# Designing a minibinder against a DUF4913 protein

How can a small helical binder cover exposed hydrophobic side chains without burying the polar groups among them unpaired? That was the problem posed by this site on a DUF4913 domain-containing protein from Actinomycetes, where prolines, tryptophans and methionines lay beside serine, asparagine and glutamate. All structures and binding changes described here came from computation, and none was measured in a laboratory.

Target sequence: MDSPALNTEEYDAVQAAVTAVAPTWAGGQRVTLNALFDRWKGITGEVEEGYSWCAPELSNDIWCRGVLAKIWPMLPARVQEIRRPELDGIDERYRRATIPWPGHAEDDAEWWIWRVPRRLEVEASEQRGEGWPPGWEMMPFPRPDSVEVIS

Starting binder, 68 residues: RSRFRIPKNVLFYAIDMFGSLVDDEELLEKLDEAKEAIEEDEDDEEAYDKLEEVAKELMKEAYEKSKQ

The two are predicted to dock like this:
């Protein structure tokens, strides 16, 4: 695995795998492997800094990680080898920036689904001390002490 | 970061994610009915309220199953 660039056959195989699982974004643009990685990296960064959207929006934002998991076994072996370190690195960041839902095992196959950000950003006028901030009222457990609300 | 009604596409993604983790057929039927109503009329506020209630219940059920 000395070459960082994909040959045409590898590129076509990757795009075919992505298209089979997730052909377009909501706006109709074609989904690519690089876009999925960029999206997962971007949302991970937002979560690290303090996630400022509602709980359902987080579910939407992490959809890209689910697509990555679904396409992974379909990717050529060399592509998997090239991209695995980057995926593992972003995954590790996301795990550190989140905590598992209380009582949930950390080793589930779809582990990212069962995480809540450690830092939830709200406007100062919305900070309420205890309990979930606006947009997180649907969470099925009380806000853990380790989940911080910041402004 | 004012809170408004949650956009339908965000609710659909969240519900699809958690809906695949439960097998409560009555709740999934309510979900489908609310989705269809919203797709026919995106301004149907009663359907949105129902969808949000179903989403909360789906998350609760998914969580209870996940604690095993």
């Amino acid at each position: 695995m000395d070459s960082p660039a994909l040959n045409t056959e590898e590129y076509d195989a990757v795009q075919a795998a992505v298209t089979a699982v997730a052909p377009t974004w909501a706006g109709g643009q074609r989904v690519t492997l690089n876009a999925l990685f960029d999206r997962w990296k971007g949302i991970t960064g937002e979560v690290e800094e303090g996630y400022s959207w509602c709980a359902p929006e987080l579910s939407n934002d992490i959809w890209c990680r689910g697509v990555l998991a679904k396409i992974w076994p379909m990717l050529p072996a060399r592509v998997q080898e090239i991209r695995r370190p980057e995926l593992d690195g972003i995954d590790e960041r996301y795990r550190r920036a989140t905590i598992p839902w209380p009582g949930h095992a950390e080793d589930d196959a779809e582990w990212w689904i069962w995480r809540v950000p450690r830092r939830l950003e709200v406007e100062a006028s919305e900070q309420r001390g205890e309990g979930w901030p606006p947009g997180w009222e649907m969470m099925p457990f009380p806000r853990p002490d380790s989940v911080e609300v910041i402004s | 970061r004012s809170r408004f009604r949650i956009p339908k596409n965000v609710l659909f993604y969240a519900i699809d994610m958690f809906g695949s983790l439960v097998d409560d057929e009555e709740l999934l039927e309510k979900l489908d009915e609310a989705k269809e109503a919203i797709e026919e009329d995106e301004d149907d506020e009663e359907a949105y309220d129902k969808l949000e209630e179903v989403a909360k219940e789906l998350m609760k059920e998914a969580y209870e199953k996940s604690k095993q």

Initially, the binder's first helix lay along target P56, S59 and N60 and reached W114. Its third helix faced the target loops bearing W101, H104 and M138 through F141. Each design was built from the running best and compared with it.

## 1. K56R

K56R left predicted binding essentially unchanged. In the third helix, arginine rested against target M138 as lysine had, offering a similar flexible stem and positive tip. The starting binder remained the running best.

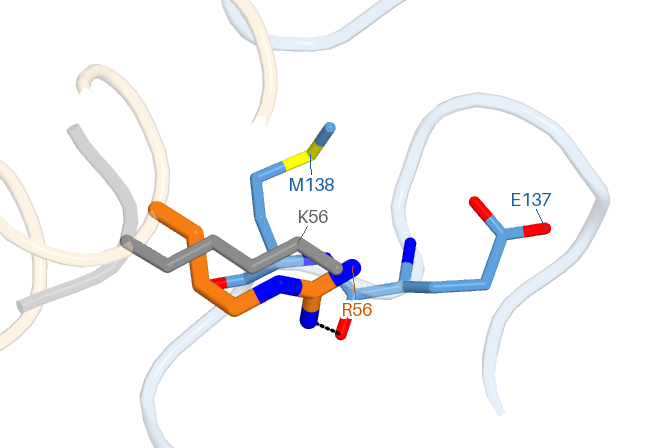
Binder K56R near target E137 and M138, with the old side chain gray, the new one orange and target residues blue. In every panel, a dashed line is a polar contact in that particular model; the discussion ignores those that don't recur across predictions.

## 2. A55L

A55L was expected to give a much stronger binder. Alanine in the third helix had made no consistent contact, whereas leucine reached target P56. A proline ring offers a nonpolar face, and covering it with a longer hydrocarbon side chain probably explained the gain. This design became the running best.

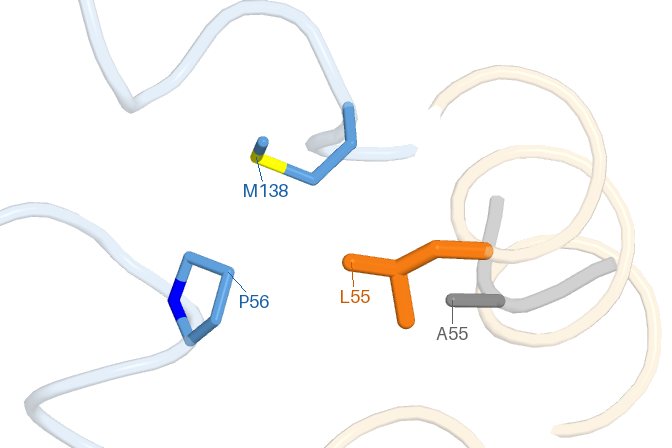
Binder A55L beside target P56 and M138.

## 3. L55F + K67N

L55F + K67N brought a large predicted loss. Phenylalanine still met target P56, and asparagine near the binder's C-terminus only grazed target P102 and G103, like the lysine before it. A rigid ring may have fitted less well than leucine, but the contacts did not explain the loss or separate the replacements. Neither was kept.

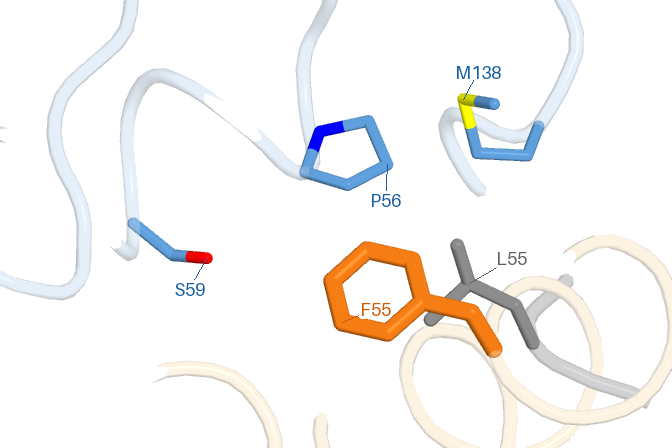
Binder L55F with target P56, S59 and M138.

## 4. K60Q

With K60Q, the model found binding about as likely as before. Glutamine lay against target P140 just as lysine had, suggesting that this third-helix contact needed no positive charge. The running best kept lysine.

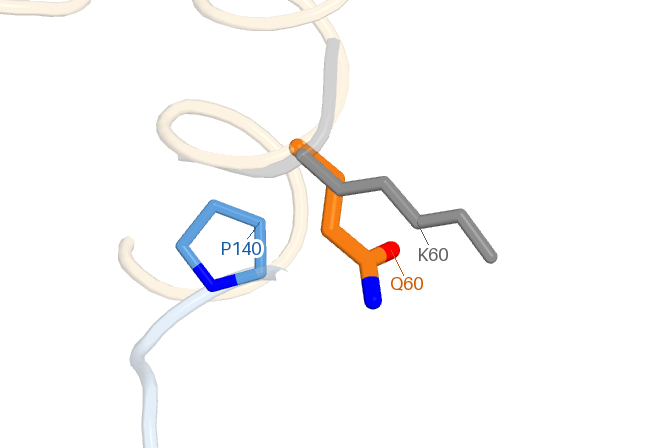
Binder K60Q next to target P140.

## 5. Y13F + K56E

Y13F + K56E made no appreciable difference to predicted binding. Without the tyrosine hydroxyl, the ring in the first helix still touched target N60 and W63. Glutamate preserved the contact with target M138 despite reversing the charge. Unless the effects cancelled, neither the hydroxyl nor the positive charge mattered much. The pair was not retained.

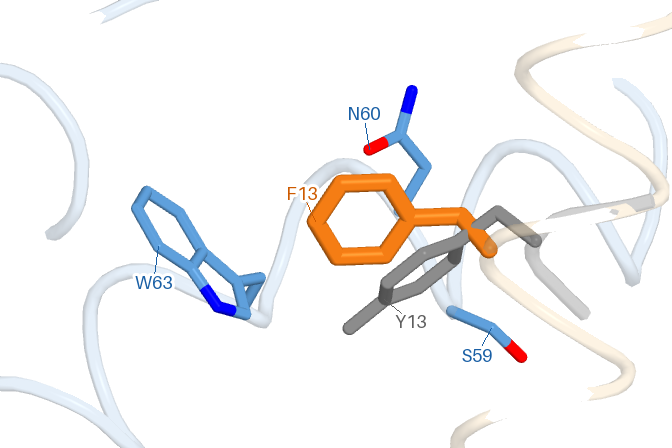
Binder Y13F with target S59, N60 and W63.

## 6. F4W + M59L

F4W + M59L was predicted to bind worse. Tryptophan in the binder's N-terminal loop reached target G135 and E137, where phenylalanine had had no regular partner. In the third helix, however, methionine had spanned target W101, M138 and M139, and leucine retained only M138. Its shorter reach may have cost more than the tryptophan added, though either replacement could have been responsible. Both were dropped.

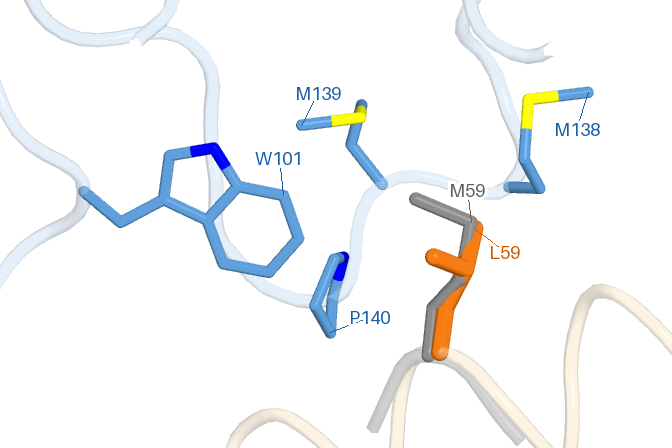
Binder M59L among target W101, M138, M139 and P140.

## 7. K56L + K60L

By the model, K56L + K60L was far less likely to bind. The leucines still touched target M138 and P140, respectively, but the binder shifted on the target. Both positions had tolerated other long, polar side chains, so they may have needed a flexible stem with a tip suited to water. A hydrophobic partner evidently did not guarantee a benefit from a hydrophobic replacement. The lysines stayed.

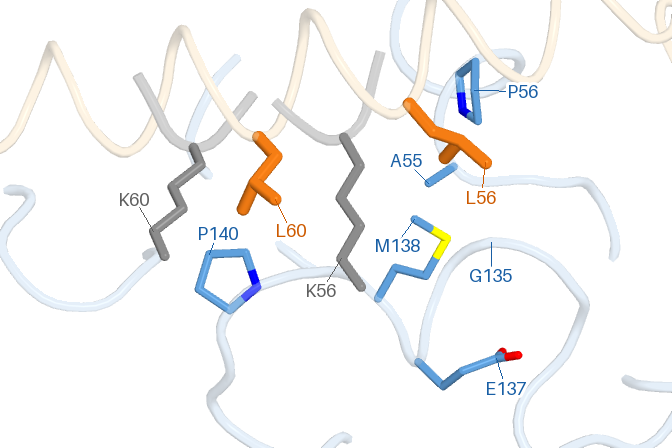
Binder K56L and K60L near target P56, E137, M138 and P140.

## 8. I6M + V10L

I6M + V10L was expected to be a weaker binder. Methionine in the N-terminal loop extended isoleucine's contact with target P56 to C54 and E57. In the first helix, leucine kept a backbone hydrogen bond to target N60 and leaned against that residue, but gave up valine's contacts with P56 and E57. The compact, branched originals may have fitted around the proline better, and both were retained.

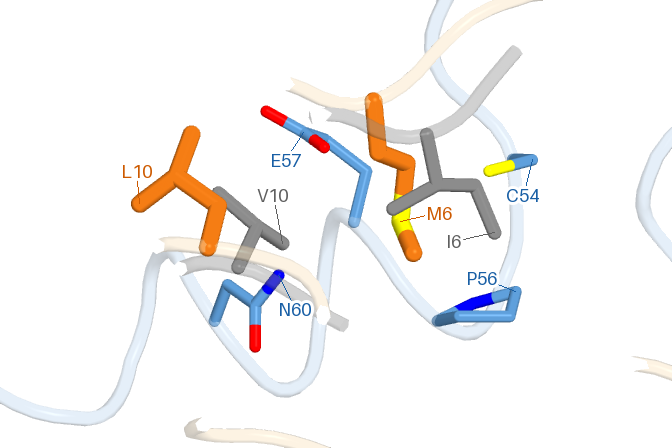
Binder I6M and V10L with target C54, P56, E57 and N60, the old binder superimposed on the new pose.

## 9. R3F

R3F produced neither a predicted gain nor a loss. Neither side chain made lasting contact from this position in the N-terminal loop, so the new ring had no obvious target surface to cover. Arginine stayed.

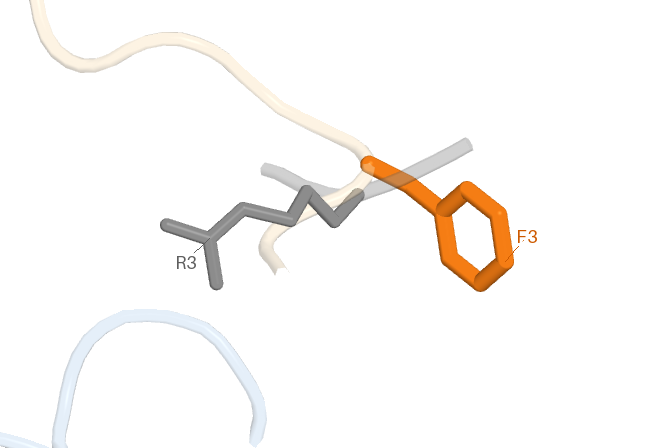
Binder R3F, with no target residue near enough to be drawn.

## 10. S2H + K67L

S2H + K67L was predicted to bind better. Histidine in the N-terminal loop brushed target R128, P134 and E137, where serine had made no regular contact. At the end of the third helix, leucine settled against target G103 and H104, whereas lysine had only skimmed P102 and G103. Closer nonpolar contact with this loop was a plausible contribution, although the replacements were not tested separately. Both entered the running best.

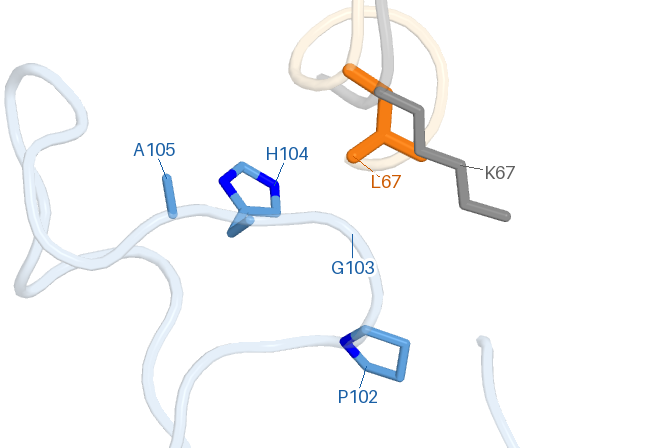
Binder K67L beside target P102, G103, H104 and A105.

## 11. R3F

On the updated running best, R3F gave a predicted loss. This time phenylalanine reached target P56 and M138, while arginine had remained unengaged. Meanwhile, binder V10 lost target P56, binder K60 lost target P140, and binder E52 came near the like-charged target E137. The ring seemed to win its contacts at the expense of existing ones, showing how a replacement can depend on its background. It was not kept.

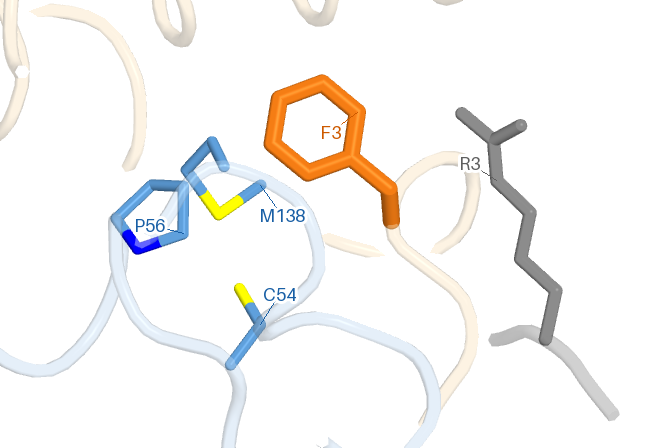
Binder R3F near target C54, P56 and M138, the old binder superimposed on the new pose.

## 12. M17N + L21F

M17N + L21F made binding less likely, by the model. In the first helix, methionine had only grazed target S59, whereas asparagine hydrogen-bonded to its backbone and touched target I113. Phenylalanine added I113 to leucine's contact with target W114. Yet the binder moved, and its I6 and V10 both lost target P56. The bulkier ring may have displaced the helix, outweighing the local gains. The pair was set aside.

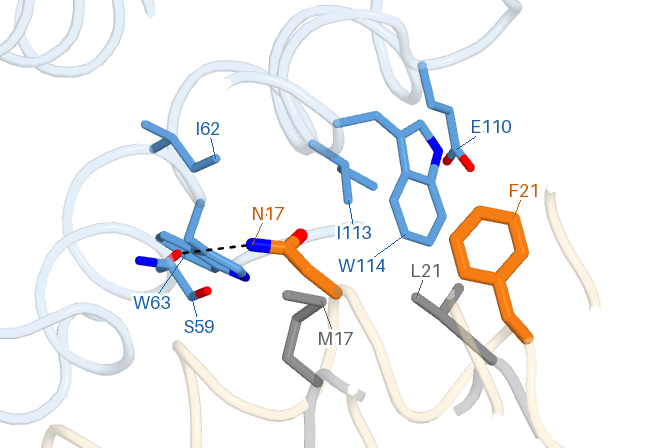
Binder M17N and L21F with target S59, W63, I113 and W114.

## 13. Y13G

Y13G was expected to be a stronger binder. Tyrosine had rested on target N60 and W63, while glycine made only faint contact with N60. Elsewhere, the backbone of binder V10 gained a hydrogen bond to target N60, and binder M17 closed against target S59. Glycine usually destabilizes helices, but removing the ring probably let this helix sit closer. This became the running best.

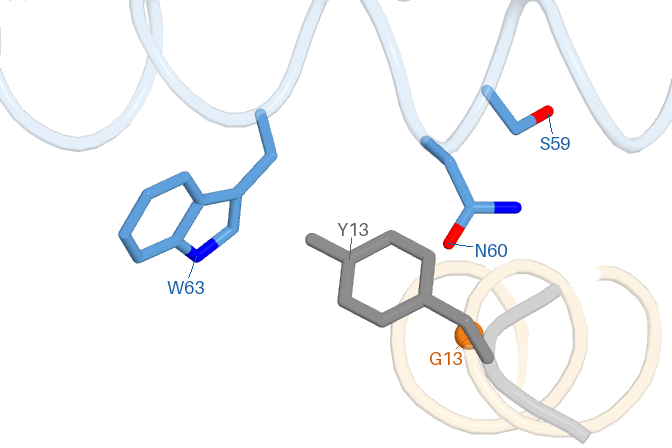
Binder Y13G facing target S59, N60 and W63.

## 14. M17N + A62V

M17N + A62V yielded a predicted gain. Asparagine preserved methionine's contact with target S59 and added hydrogen bonds to S59, including its backbone, and to N60. An amide can both donate and accept hydrogen bonds, which suited this polar patch. In the third helix, valine rested on target W114, which alanine had scarcely reached.

Asparagine had fared differently alongside L21F, with Y13 still present, so its value may have depended on its neighbours. Valine could equally have supplied the gain. Both were carried into the running best.

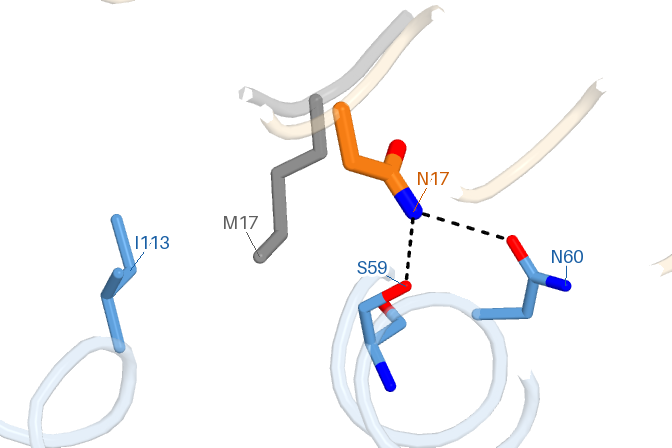
Binder M17N beside target S59, N60 and I113.

## 15. L11E + L67K

L11E + L67K was predicted to bind much worse. Leucine in the first helix had lightly touched target P56, but glutamate hydrogen-bonded to the backbone of target A26 in a shifted pose. Lysine loosened the contact with target G103, and binder V10 lost both target P56 and its hydrogen bond to N60. The new charge at position 11 may have favored a poorer placement, although restoring K67 could also have contributed. Neither was adopted.

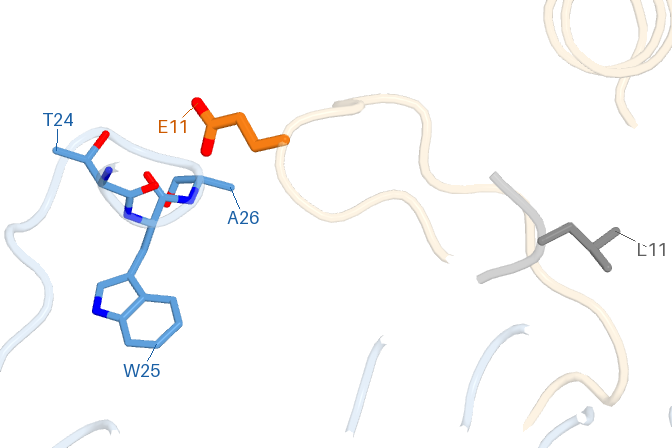
Binder L11E near target T24, W25 and A26, the old binder superimposed on the new pose.

## 16. L67T

Predicted binding held steady with L67T. Threonine traded leucine's contact with target G103 for glancing ones with P102 and H104, while the backbone of binder A14 gained a hydrogen bond to target N60. Leucine therefore seemed dispensable, which cautioned against crediting it alone in design 10. It nevertheless stayed in the running best.

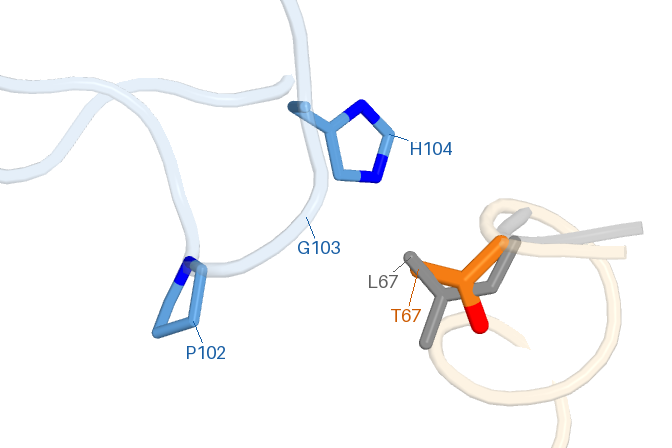
Binder L67T with target P102, G103 and H104.

## 17. R1M + I6E

R1M + I6E was expected to be a weaker binder. Neither arginine nor methionine engaged the target from position 1. Isoleucine had covered target C54 and P56, and glutamate abandoned both. Putting a carboxylate where a hydrocarbon had met a nonpolar surface was the likelier cause. Both replacements were discarded.

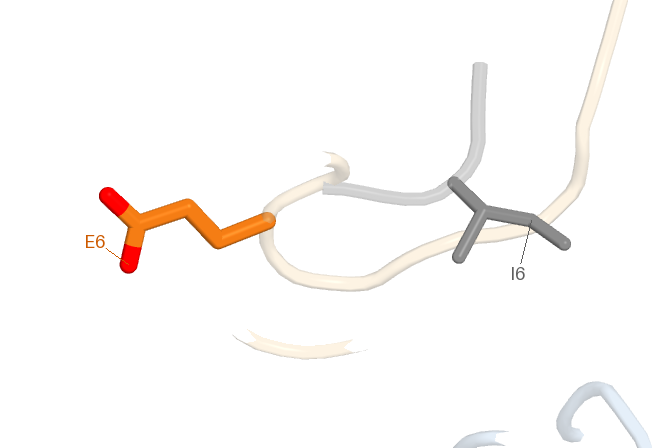
Binder I6E, the old binder superimposed on the new pose, with no target residue near enough to be drawn.

## 18. M59F

M59F was predicted to bind about equally well. Phenylalanine kept methionine's contacts with target M138 and P140 and exchanged W101 for M139. The patch apparently accepted either large hydrophobic side chain, without requiring contact from this position to W101. Methionine remained.

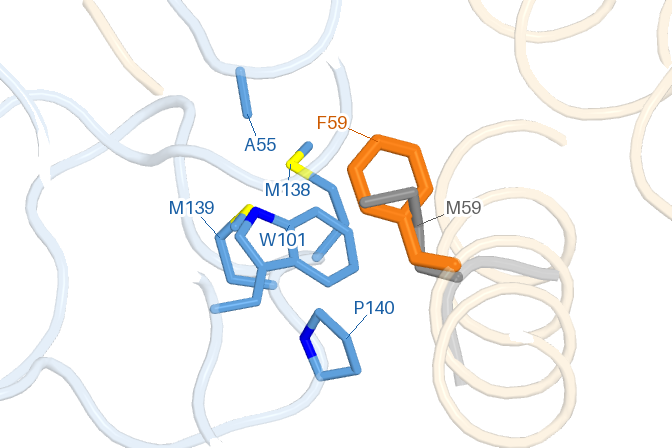
Binder M59F among target W101, M138, M139 and P140.

## 19. M59L + V62D

M59L + V62D led to a large predicted loss. Leucine preserved methionine's contacts with target W101, M138 and P140. Aspartate remained against target W114, like valine, and hydrogen-bonded to H104, but binder Y63 lost its hydrogen bond to the backbone of target P102. Stripping water from a carboxylate beside a tryptophan was probably costly. Leucine had also appeared in the predicted loss of design 6, however, and could have shared responsibility. Neither was kept.

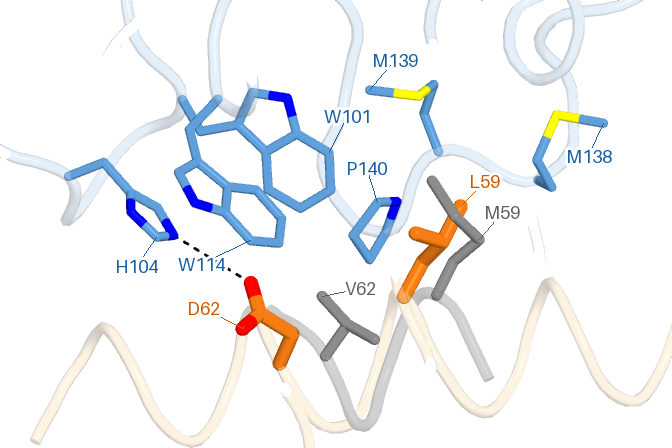
Binder M59L and V62D with target W101, H104, W114, M138 and P140.

## What this target wants from a binder

The best overall was design 14, carrying S2H + Y13G + M17N + A55L + A62V + K67L. It had a confidently modelled interface and was expected to be a much stronger binder than the starting sequence.

Final binder: RHRFRIPKNVLFGAIDNFGSLVDDEELLEKLDEAKEAIEEDEDDEEAYDKLEEVLKELMKEVYEKSLQ

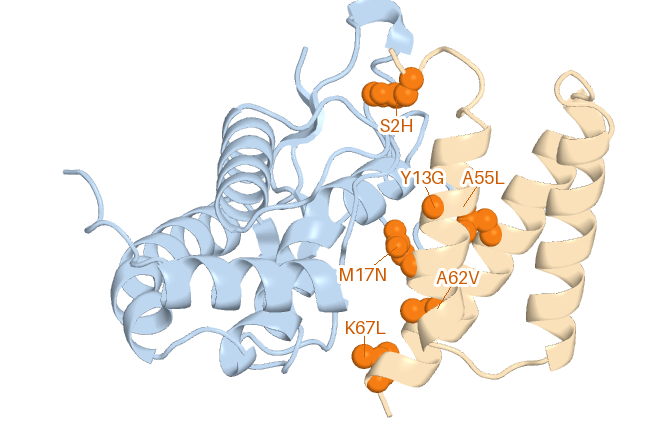
The final complex, with the target pale blue, the binder pale orange and side chains that differ from the start shown as orange spheres.

Around target P56, the predictions favored aliphatic side chains: binder I6, V10 and A14 covered it. Leucine at binder position 55 gave the largest predicted gain, although its own contact with the proline did not persist in the final model. Beside target S59 and N60, the favored arrangement left room at binder position 13 and offered hydrogen bonds from N17 and the V10 backbone, with F18 also resting on S59.

Target W114 was met by modest hydrophobic residues, binder L21 and V62, and by binder S66, which also hydrogen-bonded to target H104. Binder position 59 suited methionine or phenylalanine against target M138 and P140. Binder Y63, never replaced, spanned target W101, P140 and F141 and hydrogen-bonded to the P102 backbone. Binder positions 56 and 60 tolerated long polar side chains, and position 67 accepted leucine or threonine.

The predictions argued against leucines at binder positions 56 and 60 together. With less certainty, since these came paired with other replacements, they disfavored acidic residues at binder positions 6, 11 and 62, phenylalanine at 21 or 55, and leucine at 10 or 59. Above all, they disfavored new contacts gained by pulling the binder away from target P56.